The target was the DUF4258 domain-containing protein from Puniceispirillum.

Target sequence: MTKPTALTPARATKMVWKLAANDLTTWIQRVHFKEQLAKRNLIVADVRYLLKFGYVYDDAEKSSQDGFWKYKVEGKTPNSHNRSLVVVIVPDFDTKMIKFITIFWKDEYPMRNPSGMLE

Starting minibinder sequence: SLEEELERRLEEAAREGRPLSEAEKELLERYKRELRELHAAAFGGNVYALDDAIDRMKKLPPEDQIEAQRRFGEYLREQARERAEAAQ

The two are predicted to dock like this:
């Protein structure tokens, strides 16, 4: 079993790129995430862009699911209108799955960590 | 292709530990212009995301920049093909 310690931001960035590039990766999108996406007039293509070209800068946080970690992936997308987005994901690199927790504008929470608000 | 030649030149510069030549800088600028055109074709002229992605890529180690540029270019070409096929 390789459900280990959290990845560093640099390694998480590269692993997320690899995961997003794999067409077989399963996306788990809960109602809350879909609502947050729609609220901001964003589409799934924006999320795909963000995973493929975005970056993890913050240290991971423990997920409510034991042995898993939350990562914040940050960047701008075609529909973000020059604002940075942050998507919070719980990836499973072994089974090639991504659980989407939430998405928000970086400028909404410049000094806060909203990823802990929703699991 | 321009992307392939740029990748080769960047790899050589990284292996040699040298800065890019003026010719290599010009090649890089041509490639950036091509990417902006592809991005506009794929996403309707909104280039802020591309400019942001390029800025973030510049902060990577040289070897990681090469991989990031290749992946980005590949994605943009794929999106441009899909849009063209949809238009028939």
């Amino acid at each position: 079993m390789t459900k280990p310690t959290a990845l560093t931001p640099a390694r998480a960035t590269k692993m997320v790129w690899k995961l997003a590039a794999n067409d077989l990766t399963t996306w788990i999108q809960r109602v809350h995430f879909k609502e947050q996406l729609a609220k901001r007039n964003l589409i799934v293509a924006d999320v795909r862009y963000l995973l493929k070209f975005g970056y993890v800068y913050d240290d991971a946080e423990k997920s409510s699911q034991d042995g898993f970690w939350k990562y914040k992936v940050e960047g701008k997308t075609p529909n973000s209108h020059n604002r940075s987005l942050v998507v919070v994901i719980v990836p499973d690199f072994d089974t090639k799955m991504i659980k989407f927790i939430t998405i928000f504008w970086k400028d909404e929470y410049p000094m806060r960590n909203p990823s802990g608000m929703l699991e | 292709s321009l992307e392939e030649e740029l990748e080769r030149r960047l790899e050589e510069a990284a292996r040699e530990g040298r800065p890019l030549s003026e010719a290599e800088k010009e090649l890089l600028e041509r490639y950036k212009r091509e990417l902006r055109e592809l991005h506009a074709a794929a996403f309707g002229g909104n280039v802020y995301a591309l400019d942001d992605a390029i800025d973030r890529m510049k902060k990577l180690p040289p070897e990681d920049q090469i991989e990031a540029q290749r992946r980005f270019g590949e994605y943009l070409r794929e999106q441009a093909r899909e849009r063209a096929e949809a238009a028939q």

All structures and binding outcomes described here were computational predictions, and none was measured.

## Variant 1: N46A+Y48H

Binder loop residue N46 hydrogen-bonded to the backbone of target P78, and Y48, in helix 3, packed on target N82. For this binder, N46A+Y48H was predicted to hinder binding severely. No reliable complex emerged, and the starting design remained the reference, the best design so far. Alanine cannot supply asparagine's side-chain hydrogen bond, although the two substitutions were not separated.

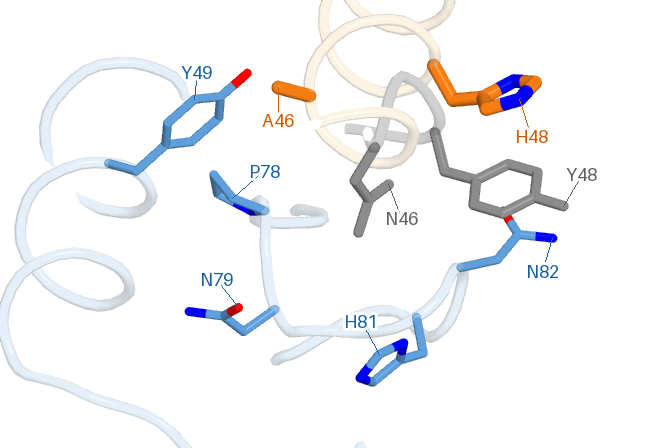
N46A+Y48H overlaid on the earlier pose near target P78 and N82, with old side chains gray, new ones orange and target residues blue. Here and below, any dashes link polar atoms that lie close in one sampled model; the description keeps to bonds found in a majority of the models.

## Variant 2: H39F+F72M

Binder H39, in helix 2, hydrogen-bonded to target Y49, while F72, in helix 4, packed on target Y49 and F53. What H39F+F72M did to predicted binding was strengthen it, and the variant became the reference. F39 packed on target Y49, M72 touched only target F53, and binder Y48 gained backbone hydrogen bonds to target P78 and H81. Nonpolar packing may have suited the target tyrosine, but neither substitution could be credited alone.

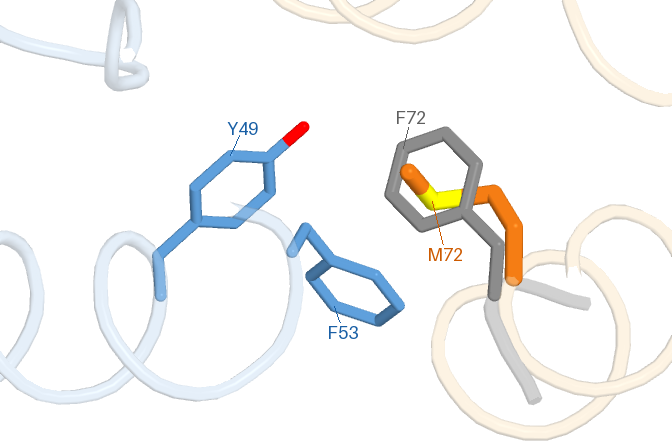
F72M beside target Y49 and F53.

## Variant 3: F43M+R56I+Y75L

Binder loop residue F43 rested on target P78, and Y75, in helix 4, on target Y49, K52 and F53. R56, in helix 3, formed a salt bridge with target E74 and hydrogen bonds to target Y57 and S84. With F43M+R56I+Y75L in place, the binder was expected to bind far worse. Its placement was uncertain, perhaps because two aromatic rings and a polar network were removed together.

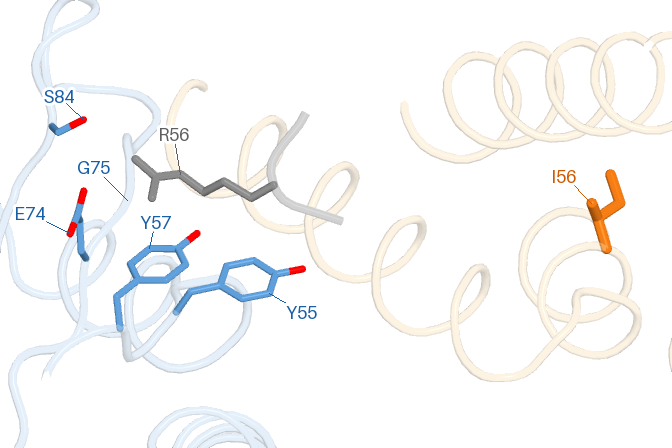
R56I overlaid on the earlier pose near target Y55, Y57, E74 and S84.

## Variant 4: Y48H+D52S

Binder Y48 hydrogen-bonded along the backbone of the target loop from T77 to N82, and D52, also in helix 3, to the backbone of target K76. After Y48H+D52S, modelled binding was much looser, with no dependable pose. Shortening both side chains may have left this loop poorly held in this background.

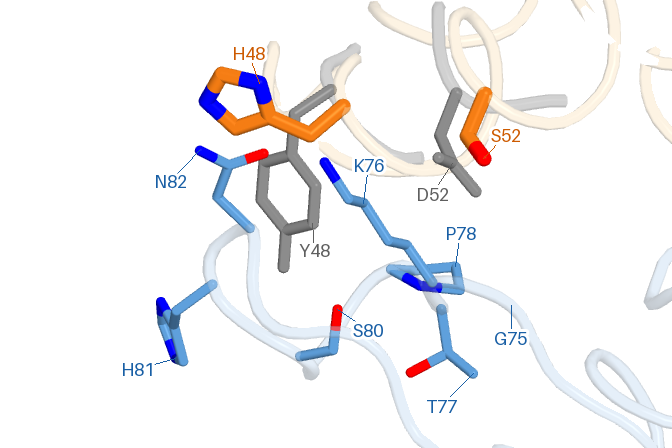
Y48H+D52S beside target K76, T77, P78 and N82.

## Variant 5: Y48H+R56S+M72F

These substitutions replaced binder Y48 on the same target loop, R56 at target E74 and M72 on target F53. Against the target, the Y48H+R56S+M72F form was predicted to perform far worse than the reference. It could not be docked with confidence, so the loss could not be traced to any one position.

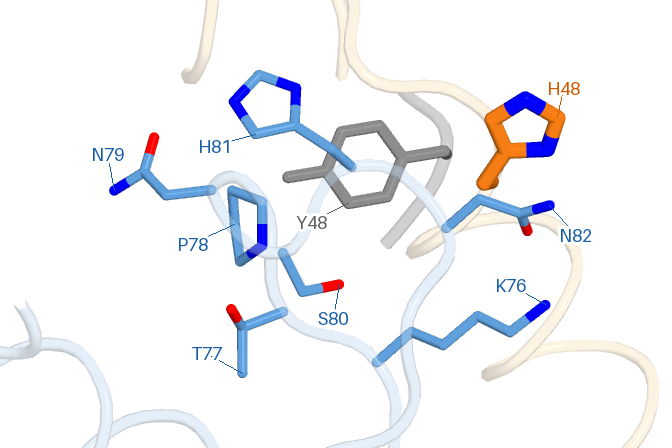
Y48H beside the target loop from K76 to N82.

## Variant 6: Y48H+L76V

Binder Y48 still lay along that loop, whereas L76, in helix 4, had no persistent target contact. According to the prediction, Y48H+L76V made the binder better at holding the target, and it became the reference. H48 retained only packing on target N82, and binder A49 lost contact with target K76, so the contacts did not explain the gain. Histidine's presence in three unfavorable variants had evidently not ruled it out.

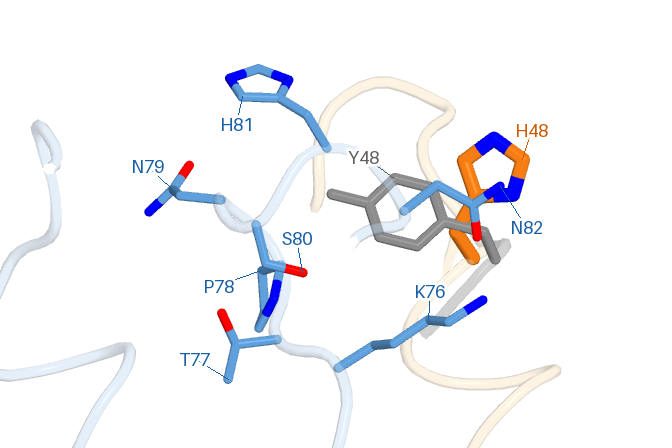
Y48H near target P78, H81 and N82.

## Variant 7: D52S+R56P+Q69L

Binder D52 bonded to the backbone of target K76, R56 reached target Y55, Y57, E74 and S84, and Q69, in helix 4, had no stable target contact. For this binder, D52S+R56P+Q69L was computed to help binding, and all three were carried forward. S52 preserved the hydrogen bond, while P56 touched only target Y55. Binder A53 gained packing on target F53 and a backbone hydrogen bond to target Y55, although binder L60 left that tyrosine. Helix 3 may have settled closer, offsetting the lost salt bridge.

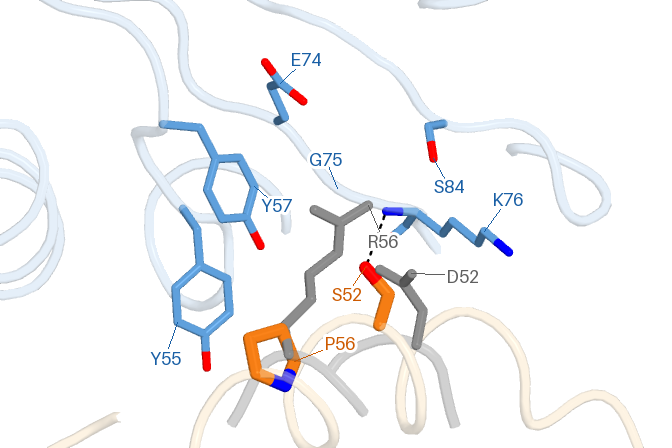
D52S+R56P near target Y55, Y57, E74 and K76.

## Variant 8: H48Y+P56R+M72F

Binder H48 hydrogen-bonded to target N82, P56 packed on target Y55, and M72 lay against target Y49 and F53. What H48Y+P56R+M72F did to expected binding was weaken it sharply, leaving no credible pose. All three were returns to starting residues, which suggested that the larger side chains no longer suited the altered interface.

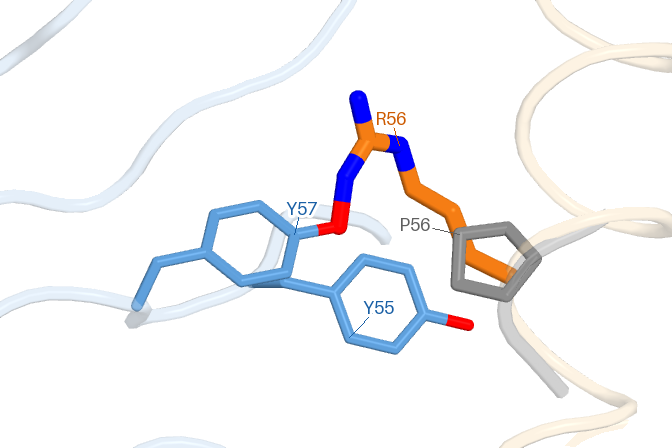
P56R beside target Y55 and Y57.

## Variant 9: A49S+M57Y

In helix 3, binder A49 packed on target Y49, T77 and P78 and made a backbone hydrogen bond to that tyrosine, while M57 only grazed target Y55. With A49S+M57Y in place, predicted binding was far poorer, and the complex was unresolved. A hydroxyl in alanine's snug site or added bulk at position 57 could have been responsible.

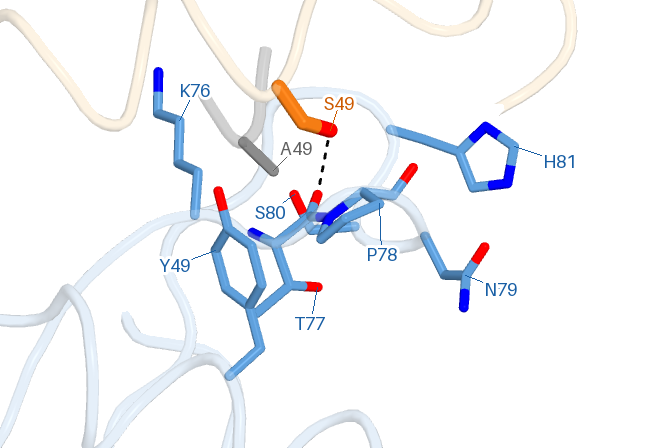
A49S beside target Y49, T77 and P78.

## Variant 10: A49Y

Here binder A49, between target Y49, T77 and P78, was replaced alone. After A49Y, the binder was predicted to bind more loosely. The new tyrosine kept those contacts and added target K76, but binder F39 and M72 lost target Y49, and binder F43 lost target P78. The large ring probably held neighboring side chains away from the target.

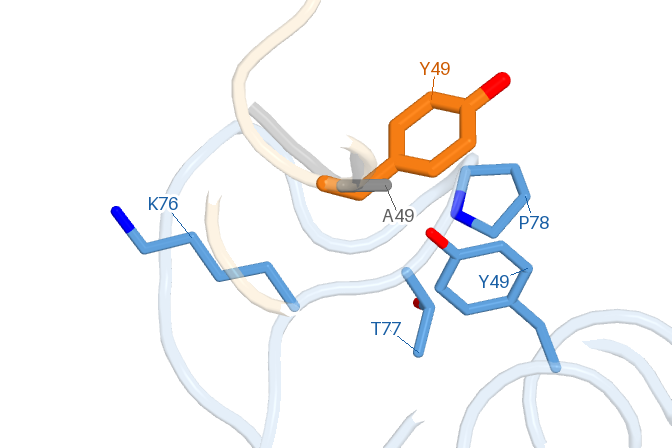
A49Y among target Y49, K76, T77 and P78.

## Variant 11: A49G+R71Y

Binder A49 occupied the same site, and R71, in helix 4, packed on target W17 and hydrogen-bonded to the backbone of target K52. Against the target, the A49G+R71Y form fell far below the reference in the prediction. No trustworthy arrangement was found. Glycine removes a packing methyl and favors helices less, while tyrosine lacks arginine's charge, and either could have mattered.

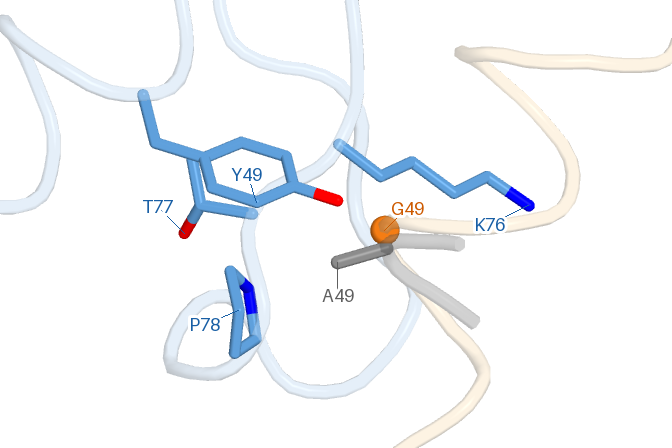
A49G near target Y49, T77 and P78.

## Variant 12: Q65F

Binder Q65, in helix 4, made no lasting contact with the target. According to the prediction, Q65F improved the binder's hold, and this variant became the reference. F65 made no steady target contact either, and binder M72 lost its packing on target Y49. The contacts offered no explanation, though an indirect effect on the binder's fold was possible.

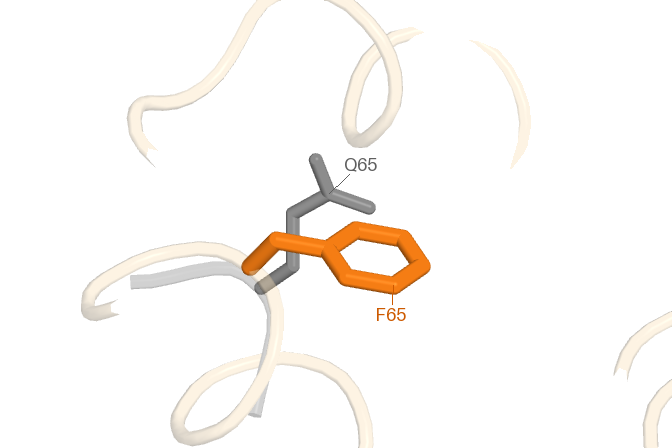
Q65F, with no target residue close enough to be drawn.

## Variant 13: P56D

Binder P56 packed on target Y55. For this binder, P56D was predicted to hinder binding greatly. Aspartate still touched that tyrosine, but binder H48 and S52 lost their hydrogen bonds to target N82 and K76, and binder A53 no longer packed on target F53. Losses spread along helix 3 suggested that it had shifted.

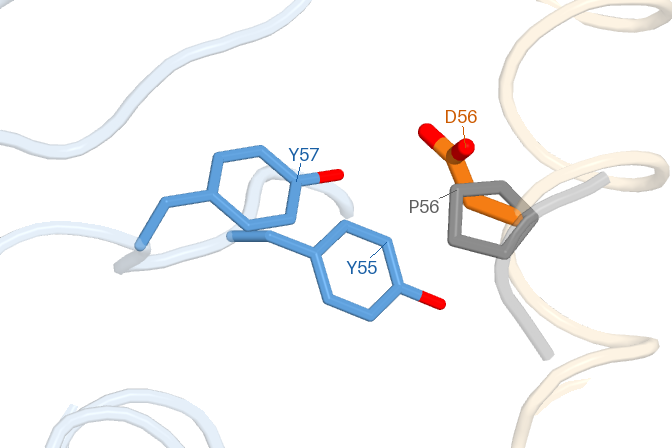
P56D beside target Y55 and Y57.

## Variant 14: P56R

Binder P56, on target Y55, was next returned to arginine alone. What P56R did to modelled binding was weaken it greatly. Arginine packed on target Y55 and hydrogen-bonded to target Y57, yet the same contacts of binder H48, S52 and A53 disappeared. Because opposite charges caused the same losses, proline's compact shape or backbone constraint probably positioned helix 3 in this background.

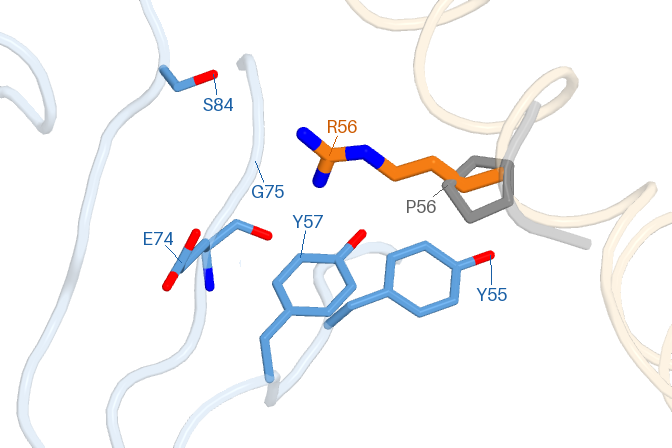
P56R near target Y55, Y57 and E74.

## Variant 15: F39Q+A53L+M72R

Binder F39 packed on target Y49, A53 and M72 both touched target F53, and the A53 backbone bonded to target Y55. With F39Q+A53L+M72R in place, the binder was expected to bind much worse, and no convincing complex formed. Polar groups on the aromatic patch and crowding at position 53 were both plausible causes.

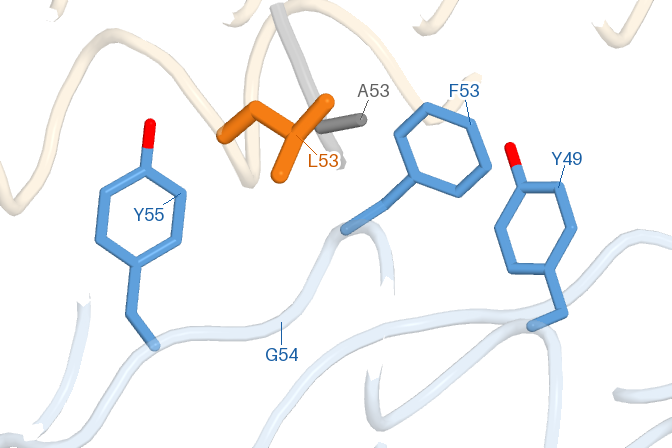
A53L near target Y49, F53 and Y55.

## Variant 16: N46H+M72A

Binder N46 bonded to the backbone of target P78, and M72 packed on target F53. After N46H+M72A, computed binding was far looser. H46 kept the hydrogen bond and added packing on target P78, whereas A72 scarcely reached target F53. This pointed to lost hydrophobic packing, although a cost from histidine could not be excluded.

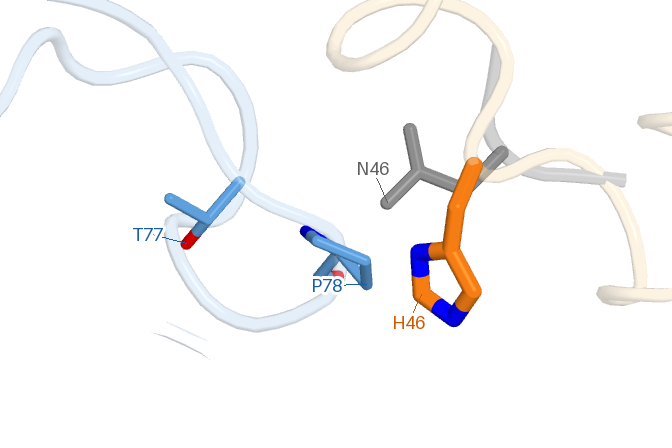
N46H beside target T77 and P78.

## Variant 17: R71S

Binder R71 lay on target W17 and bonded to the backbone of target K52. Against the target, the R71S form was predicted to perform far worse than the reference, with no well-defined pose. Serine was probably too short for either contact, and it offered no positive charge to the tryptophan ring.

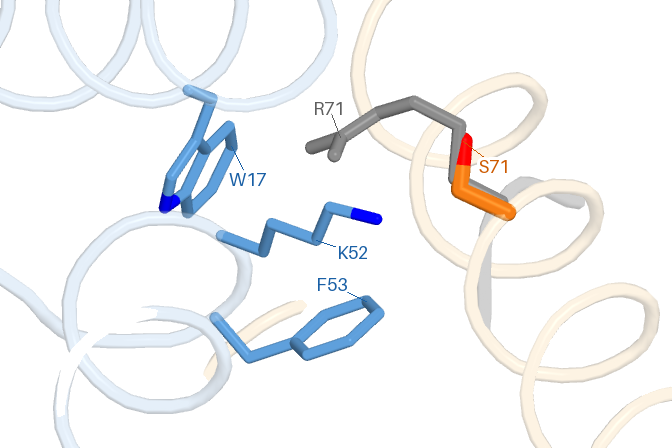
R71S overlaid on the earlier pose near target W17, K52 and F53.

## Variant 18: N46F+Y75K

Binder N46 held the backbone of target P78, while Y75 packed on target Y49 and F53. According to the prediction, N46F+Y75K made the binder much worse at holding the target, and its position became uncertain. Phenylalanine cannot donate the side-chain hydrogen bond, and lysine replaced an aromatic ring with a charge near target K52, so both may have contributed.

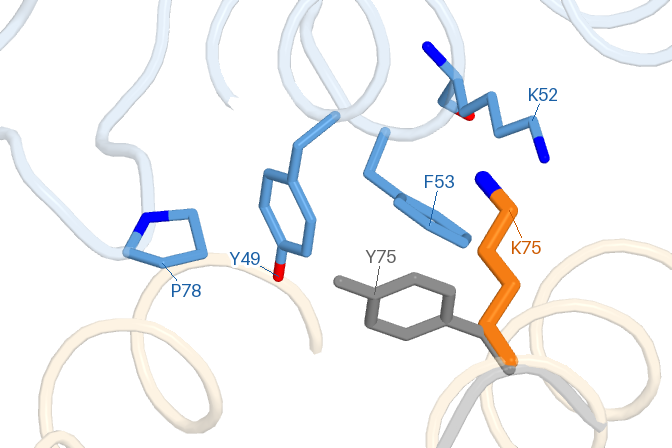
Y75K overlaid on the earlier pose near target Y49, K52 and F53.

## Final design and the target's preferences

The best design was variant 12, carrying H39F+Y48H+D52S+R56P+Q65F+Q69L+F72M+L76V. Its interface was confidently modelled, and it was predicted to bind far better than the starting design.

Final sequence: SLEEELERRLEEAAREGRPLSEAEKELLERYKRELRELFAAAFGGNVHALDSAIDPMKKLPPEDFIEALRRMGEYVREQARERAEAAQ

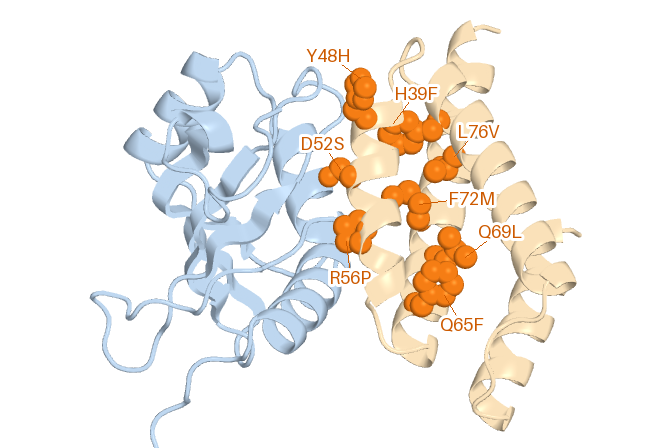
The final complex, with the target pale blue, the binder pale orange and side chains that differ from the start as orange spheres.

The predictions favored covering target Y49 and F53 with aromatic or hydrophobic side chains, here binder F39, M72 and Y75, with small alanines at binder positions 49 and 53. The target loop from K76 to N82 was held by packing from binder F43 and hydrogen bonds from binder N46, H48 and S52. Target W17 lay against binder L60, A68 and R71, and target K14 paired with binder D64.

Single substitutions gave the firmest guidance. They favored arginine over serine at binder position 71, alanine over tyrosine at 49, proline over aspartate or arginine at 56 in the final background and, without a contact to explain it, phenylalanine at 65. Combined substitutions argued more tentatively against placing charges on the aromatic patch, truncating M72 or removing the hydrogen-bond donor at 46. Above all, the predictions disfavored larger side chains that gained a local contact at the expense of their neighbors' fit.